The binder covered a largely helical surface of a DinB-like domain-containing protein from the Parcubacteria group. One target helix ran through the middle of this site, a neighbouring helix offered a nonpolar patch, and loops formed the rim.

Target sequence: MKTDILQEAIESFDAAVLRFPQDKRRIKLFGEWNLQDIIAHVSGWNIARIEEINRLIDGKEITFINDYDEFNRQSILTRRSYDWDYIYKEFLQTSHDLINAYPKIPDNLLNKRIWSDKEFTPSKWIGIDTDHIKEHLVEIEKFVDKP

The starting design was a 94-residue minibinder: MATPKERFKEVLAKYYGPGPDGPLPDSVDPDDIIWERIEESDNPEVKRLAREAGDLGQEIIFDQDLTDEQINERADQMEAAFEEIRRILDEEDQ

Computed backbone of the complex, before any changes:
Amino acid sequence: MKTDILQEAIESFDAAVLRFPQDKRRIKLFGEWNLQDIIAHVSGWNIARIEEINRLIDGKEITFINDYDEFNRQSILTRRSYDWDYIYKEFLQTSHDLINAYPKIPDNLLNKRIWSDKEFTPSKWIGIDTDHIKEHLVEIEKFVDKP
Amino acid sequence: MATPKERFKEVLAKYYGPGPDGPLPDSVDPDDIIWERIEESDNPEVKRLAREAGDLGQEIIFDQDLTDEQINERADQMEAAFEEIRRILDEEDQ
Repeated sequence: MKTDILQEAIESFDAAVLRFPQDKRRIKLFGEWNLQDIIAHVSGWNIARIEEINRLIDGKEITFINDYDEFNRQSILTRRSYDWDYIYKEFLQTSHDLINAYPKIPDNLLNKRIWSDKEFTPSKWIGIDTDHIKEHLVEIEKFVDKP
Repeated sequence: MATPKERFKEVLAKYYGPGPDGPLPDSVDPDDIIWERIEESDNPEVKRLAREAGDLGQEIIFDQDLTDEQINERADQMEAAFEEIRRILDEEDQ
């Protein structure tokens, strides 16, 4: 499975994070989320996807996340007291791990449904992840690239 | 009787409130929420306990193989860590 588009999106997001003014990391950018919350949220979904890929490869049951808002809330809150260095390093590590996880999916699983009642296949996951980080990149760029 | 996942959700709400996206539940006293105090603290033990609580919470969120008993145990450990943090912070304010 090719990862070039996801890797490029991650690199663009990372570049925007690095340009972001350090003294404004706590300013709300998206509803009540500041930059640190956005990064924590991306890491949470990276970890969730990595676990889904690992369970797929191992032939284990994969639980569908039905309540995205509650997942996002729990993911952010469990990271709320971590400092910036931890949050940023976790994003780098989980992004690297995600890029390395996708090529491990056997080709014969790519187009098979994960849940019998849903049209999700592993081949669709990478596009979902790419679109997700690009959406948050737009939010960060609105702040960083304005005069 | 709360399910283990509801127990976990209640622990988070008690000490961190609704978070950035949610309304404050009626059962949560806003004066009991401690996350800003944790964020502002320079006390290494407060930071260590907060990381321990966060790590336990991430296990509950992400480890799909945990049993109900294992989830409850971790939620209890999180609450114990948060209560110790509150005790330390309250002593520092005195």

The binder's first helix laid Phe8 and Leu12 against Gln74 and Thr78 of the central target helix. Its third helix placed Phe62 on the nonpolar patch, made of the target's Gly44, Ile47 and Ala48 together with Phe71, while a binder loop reached the target's Trp33.

All structures and binding changes described here were computed, and none was measured in the lab. Each mutant was built on and compared with the template, the best design up to that point, and its mutations were kept only if it did better.

## Mutant 1: F8Q, L12H and G54P

In our computational screen, F8Q, L12H and G54P together were predicted to weaken binding severely. No reliable bound structure emerged, leaving no new contacts to inspect. Two hydrophobic side chains facing the target's Gln74 and Thr78 had become polar, and a proline, which cannot donate a backbone hydrogen bond, had entered the binder's third helix. Any of these could have been responsible.

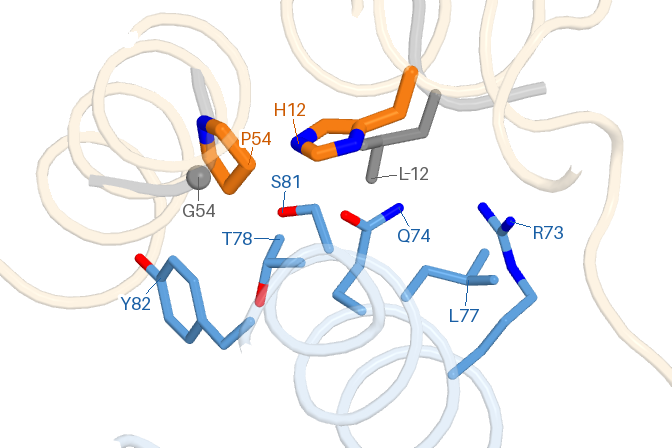
L12H and G54P near the target's Gln74, Thr78 and Tyr82, with old side chains in gray, new ones in orange and target residues in blue. Here and below, any dashes link polar atoms that lie close in one sampled model; the text goes by what most predictions agree on, which may be fewer bonds.

## Mutant 2: G57H

Introducing G57H into the binder sharply decreased its predicted affinity. Gly57, in the third helix, had only grazed the target's Thr78, whereas histidine packed and hydrogen-bonded with both Gln74 and Thr78. However, the binder's Phe8 lost Gln74 and its Ile61 lost Thr78. The rigid, polar ring probably displaced packing worth more than its new bonds.

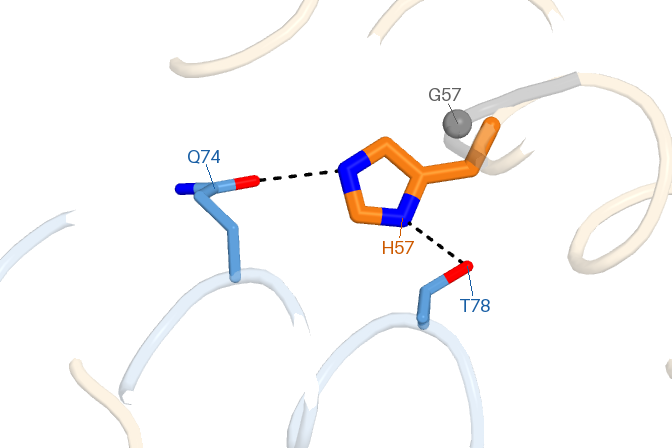
G57H beside the target's Gln74 and Thr78.

## Mutant 3: L12M, G57A and F62W

With L12M, G57A and F62W, predicted binding suffered. The binder's Met12 added the target's Leu77 to its partners, Ala57 rested on Thr78, and Trp62 covered the same patch as phenylalanine. Elsewhere, the binder's Gln58 traded its contacts with Tyr82 and its packing against Arg79 for a hydrogen bond to Thr78, and Tyr16 lost its bond to Ser81. The added bulk may have unsettled the fit, though no single mutation could be blamed.

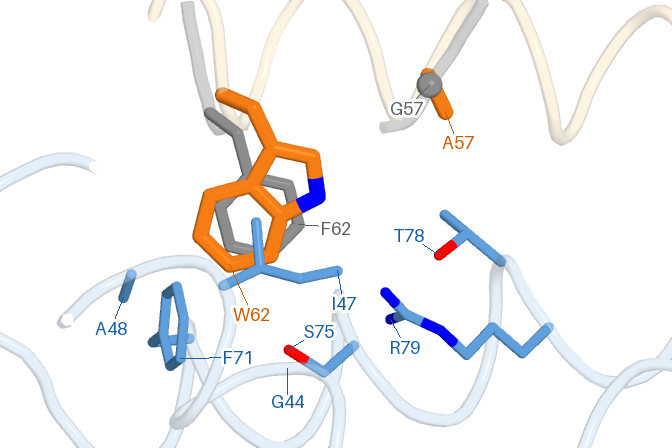
F62W and G57A with the target's Gly44, Ile47, Ala48, Phe71 and Thr78.

## Mutant 4: G19V

The G19V variant was expected to bind about as strongly as the template. Like glycine, valine at this binder loop position only brushed the target's Leu77 and Arg80, though it also came near Arg73. The hydrogen bond from the binder's Asp21 to the target's Trp33 disappeared amid other small exchanges, a hint that it was dispensable.

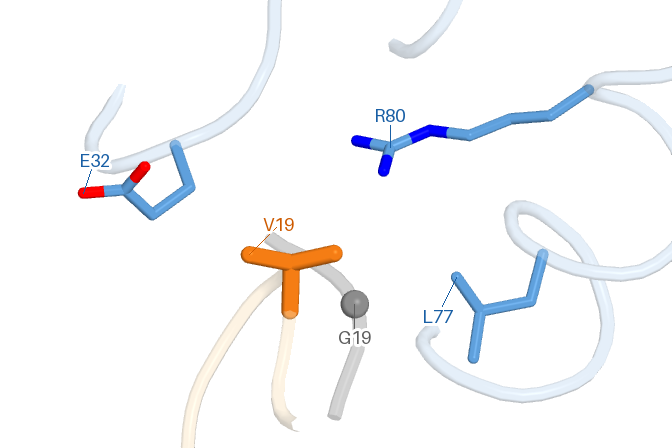
G19V near the target's Glu32, Leu77 and Arg80.

## Mutant 5: W35Y

Introduced into this binder, W35Y was a neutral change for predicted binding. Tyrosine in the second helix lay against the target's Arg80 just as tryptophan had. Aromatic faces pair well with arginine, and either ring apparently sufficed.

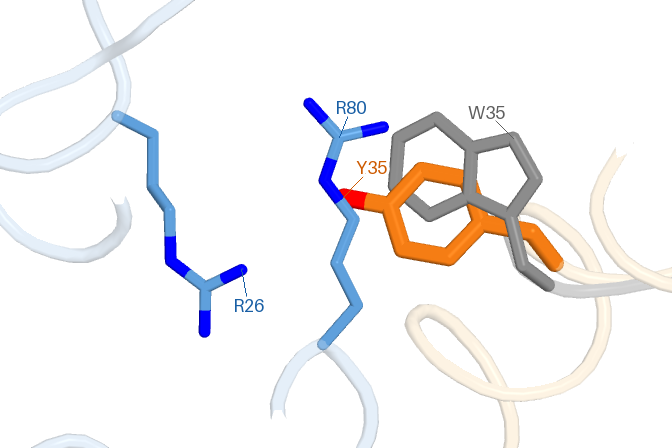
W35Y with the target's Arg26 and Arg80.

## Mutant 6: D21K, A50Q and Q58F

The combination of D21K, A50Q and Q58F was predicted to weaken binding. The binder's Lys21 kept only a faint touch on the target's Trp33, while Gln50 gained packing against Ser81. Phe58, in the third helix, met the target's Ile47 and Arg79 but could not reproduce glutamine's hydrogen bonds to Arg79 and Tyr82. Losing those bonds was a plausible cost, although Q58F was never tested alone.

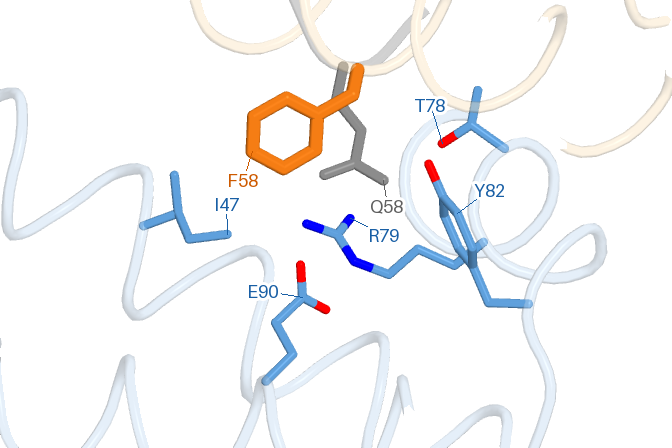
Q58F among the target's Ile47, Arg79 and Tyr82.

## Mutant 7: K9E, L12Y and E39A

Introducing K9E, L12Y and E39A greatly decreased the computed affinity. The binder's Lys9 had formed a salt bridge with the target's Glu70; glutamate put a like charge there, despite finding new partners in Arg73 and Gln74. Tyr12 left Gln74 for Leu77 while keeping Thr78, and Ala39 gave up the second helix's salt bridge to the target's Arg26. Disturbed charge pairing and altered packing may both have contributed.

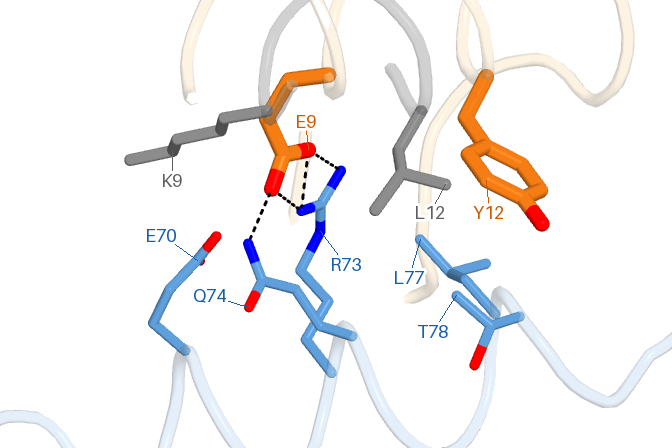
K9E and L12Y facing the target's Glu70, Arg73, Gln74, Leu77 and Thr78.

## Mutant 8: G54A

With G54A, modelled binding was essentially unaffected. The added methyl group on the third helix turned a glancing contact with the target's Tyr82 into packing, while the binder's Arg51 lost touch with Tyr86. There was evidently room for a small side chain, but no clear reward.

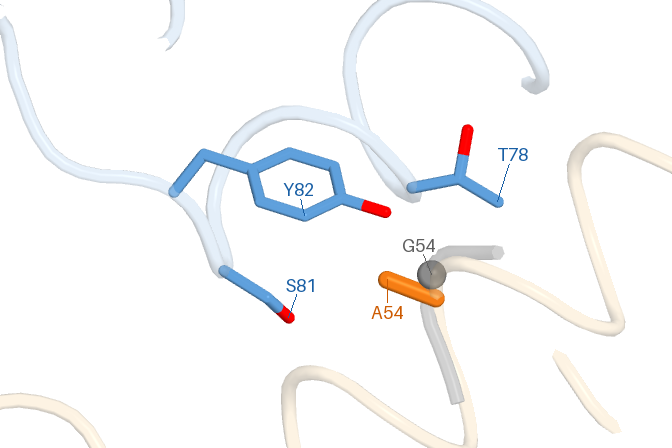
G54A beside the target's Thr78, Ser81 and Tyr82.

## Mutant 9: I38V, G57M and F62L

The variant carrying I38V, G57M and F62L was predicted to bind about as strongly as the template, although the binder shifted on the target. Val38 lost isoleucine's slight contact with the target's Ser81, and Leu62 covered the nonpolar patch except for Gly44. Met57 spread across the target's Gln74, Leu77 and Thr78, while the binder's Phe8 lost Gln74. Size alone therefore seemed not to explain the G57H result: flexible, nonpolar methionine was tolerated, at least in this company.

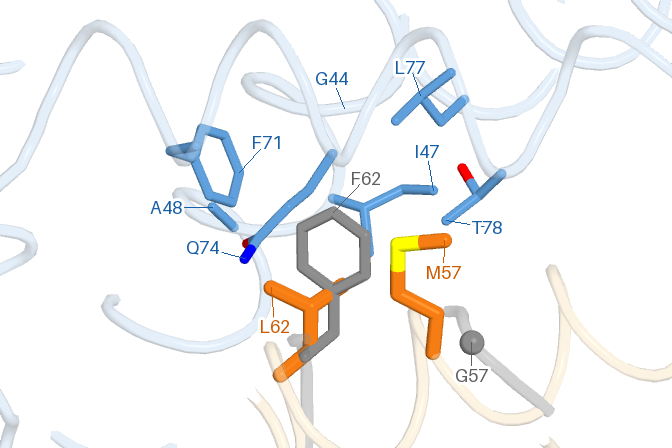
F62L and G57M with the target's Ile47, Ala48, Phe71, Gln74, Leu77 and Thr78.

## Mutant 10: D21E

Introduced into the binder's loop, D21E was computed to be neutral for binding. The longer glutamate still leaned on the target's Trp33 but no longer hydrogen-bonded to it, again suggesting that this bond mattered little.

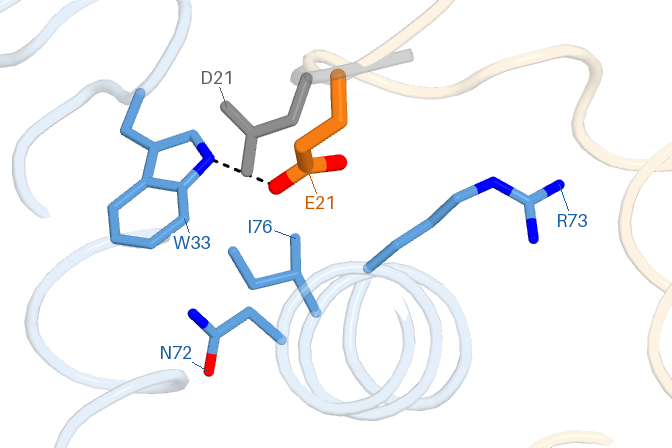
D21E near the target's Trp33 and Arg73.

## Mutant 11: F8Y

In our screen, F8Y was predicted to weaken binding drastically. Tyrosine kept its packing against the target's Gln74 and added a hydrogen bond to it, but both this residue and the binder's Ile61 lost contact with Thr78. A hydroxyl group needs space and is costly to remove from water, so it may have disrupted a close nonpolar fit. As with G57H, a new hydrogen bond to Gln74 did not make up for the losses.

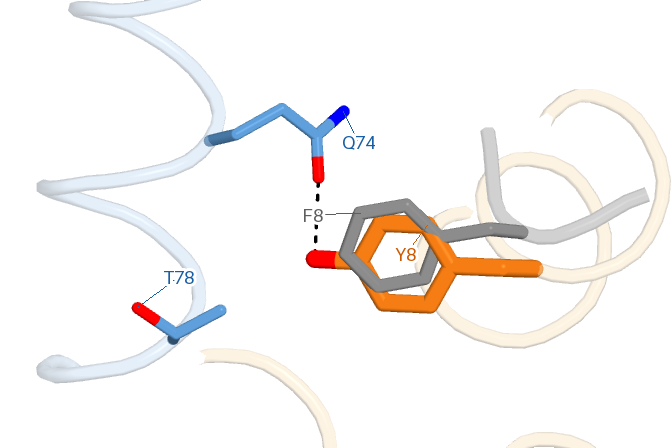
F8Y against the target's Gln74 and Thr78.

## Mutant 12: L12D

Introducing L12D into the binder steeply decreased its predicted affinity. Aspartate lost leucine's packing against the target's Gln74 and Thr78 and brought a negative charge close to Glu70. Hydrogen bonds from the binder's Tyr16 to Ser81 and its Asp55 to the Tyr82 backbone contact also went. Lost hydrophobic cover and charge repulsion probably acted together.

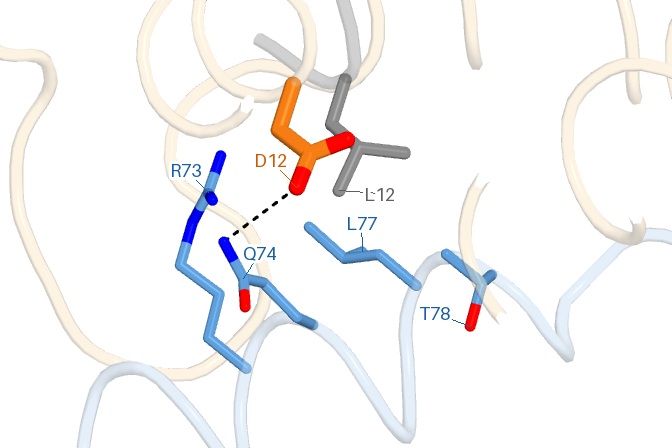
L12D facing the target's Arg73, Gln74, Leu77 and Thr78.

## Mutant 13: F62H

With F62H, predicted binding improved, and this mutant became the template. Histidine kept contact with the target's Gly44, Ile47 and Phe71, gave up Ala48, and gained a hydrogen bond to Arg79. A compact ring with polar nitrogens may suit a nonpolar patch bordered by arginine. Leucine and tryptophan, each tried alongside other mutations, had not made that bond.

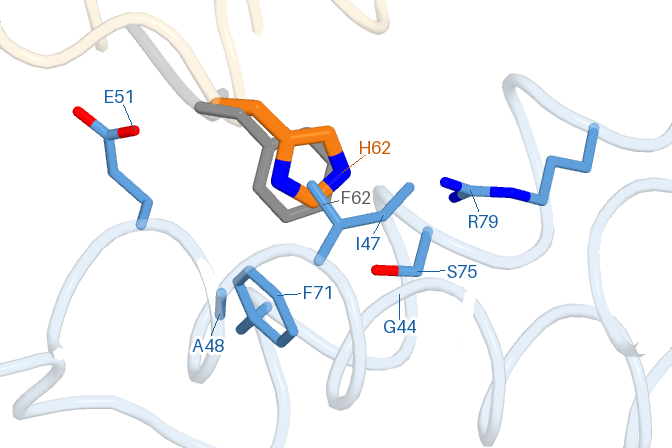
F62H with the target's Gly44, Ile47, Phe71 and Arg79.

## Mutant 14: D31E, A75L and E79D

The variant with D31E, A75L and E79D was expected to bind about as strongly as the new template. Binder position 31 lay in a loop and positions 75 and 79 in the fourth helix, and none engaged the target consistently before or after. Small rearrangements around the binder's Tyr16 and Gln58 had no apparent net effect.

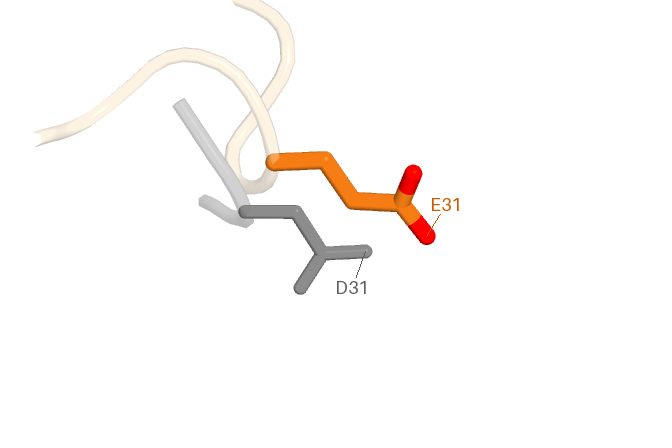
D31E, with no target residue close enough to be drawn.

## Mutant 15: L12T, G17L and D21N

Introduced together, L12T, G17L and D21N were a setback for predicted binding. The binder's Thr12 still touched the target's Gln74 and added hydrogen bonds to it and Arg73. In the loop, Leu17 merely skimmed the target's Leu77, and Asn21 left Trp33 for Arg73 and the backbone of Asp69. A smaller, more polar residue at position 12 was a reasonable suspect, given L12D, but the loop mutations could not be excluded.

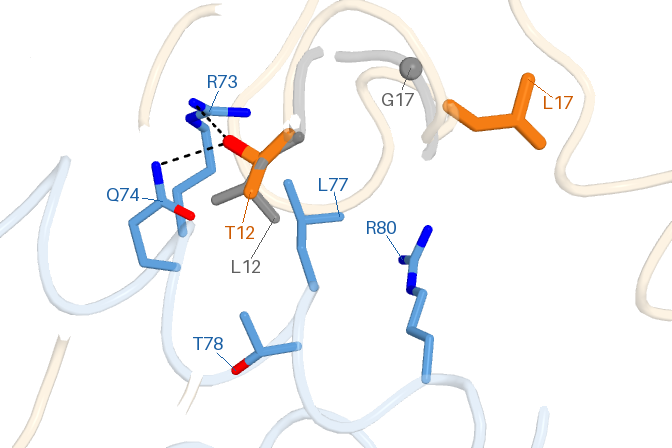
L12T and G17L near the target's Arg73, Gln74 and Leu77.

## Mutant 16: P23Y, I71K and A75L

In our screen, P23Y, I71K and A75L together were predicted to strengthen binding, and all three joined F62H in the template. Proline in the binder's loop had made no lasting contact, but Tyr23 lay against the target's Arg73. The binder's Lys9 gained a backbone hydrogen bond with that arginine, and Asp21 let go of Trp33. Lys71 and Leu75, in the binder's fourth helix, stayed off the target. The aromatic contact was the most direct explanation, but no mutant isolated it, and indirect help from the other two remained possible.

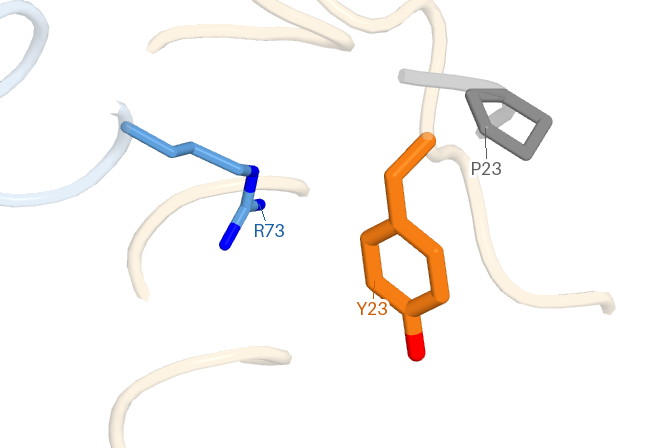
P23Y beside the target's Arg73.

## Mutant 17: I85V

Introducing I85V left the computed affinity about unchanged. Neither side chain at this fourth-helix position made persistent contact with the target. Some hydrogen bonds around the target's Leu77 to Tyr82 were reshuffled, which this substitution away from the interface did not readily explain.

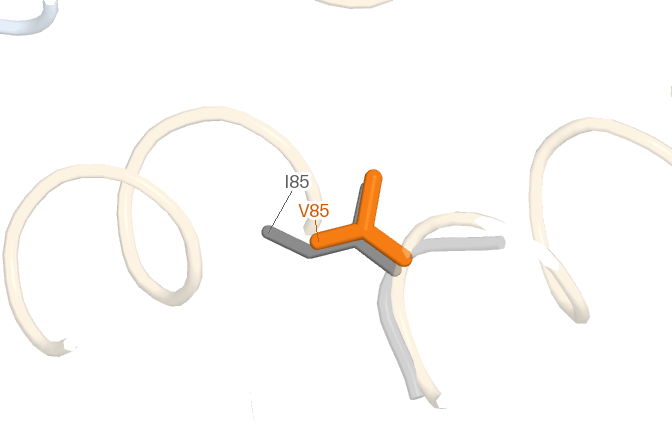
I85V, with no target residue near enough to be shown.

## Mutant 18: A13G

With A13G, predicted binding was largely unaffected, so the mutation was not kept. Removing the methyl group from the first helix ended a marginal contact with the target's Arg73. The binder's Lys9 lost its backbone bond with Arg73, but it and Lys5 formed salt bridges to Glu70, perhaps in compensation.

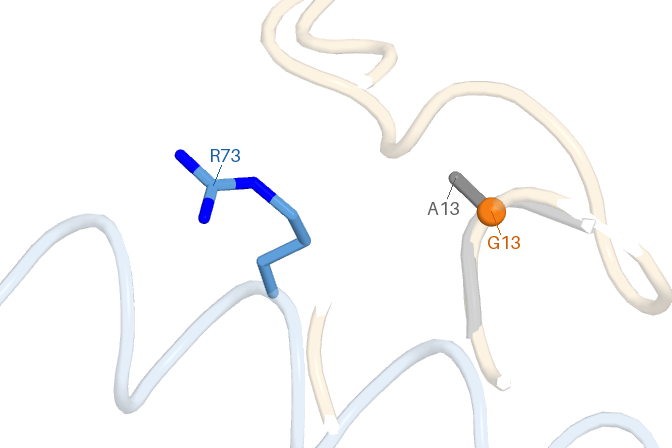
A13G near the target's Arg73.

## What the predictions favored

The best design was mutant 16, carrying P23Y, F62H, I71K and A75L. It was predicted to bind far better than the starting design, with a confidently modelled interface.

Final sequence: MATPKERFKEVLAKYYGPGPDGYLPDSVDPDDIIWERIEESDNPEVKRLAREAGDLGQEIIHDQDLTDEQKNERLDQMEAAFEEIRRILDEEDQ

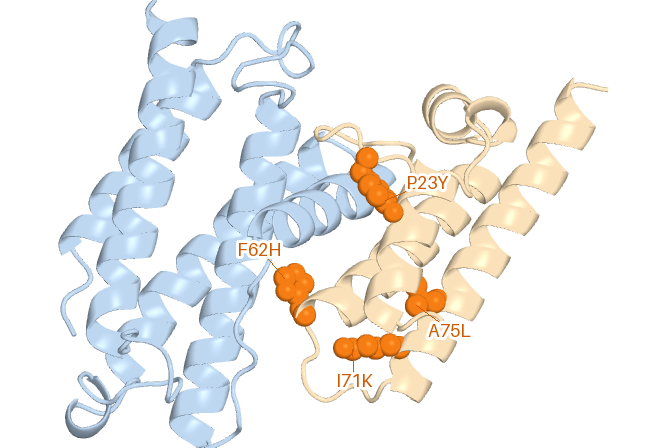
The whole final complex, with the target in pale blue, the binder in pale orange and side chains that differ from the start as orange spheres.

The predictions favored hydrophobic cover over the target's Gln74 and Thr78, supplied by the binder's Phe8, Leu12 and Ile61. F8Y, L12D and G57H were each very costly alone, which argued against adding polar groups there, even ones that form hydrogen bonds. Glycine served at binder position 57, and position 54 accepted glycine or alanine.

At binder position 62, histidine was preferred over phenylalanine against the target's Gly44, Ile47 and Phe71, although its hydrogen bond to Arg79 was absent from the final model and so remained an uncertain explanation. Aromatic rings appeared to suit the target's arginines: tryptophan or tyrosine at position 35 for Arg80 and, more tentatively, tyrosine at 23 for Arg73.

On evidence from combined mutations only, the predictions also favored keeping a hydrogen-bonding Gln58 near the target's Arg79, a positive Lys9 near Glu70 and a negative Glu39 near Arg26. The binder's Tyr16, Pro20, Asp55, Gln64 and Asp65 contributed further contacts but were never varied. The main things to avoid were new negative charge in the first helix near the target's Glu70, and polar contacts gained at the expense of packing on the central target helix.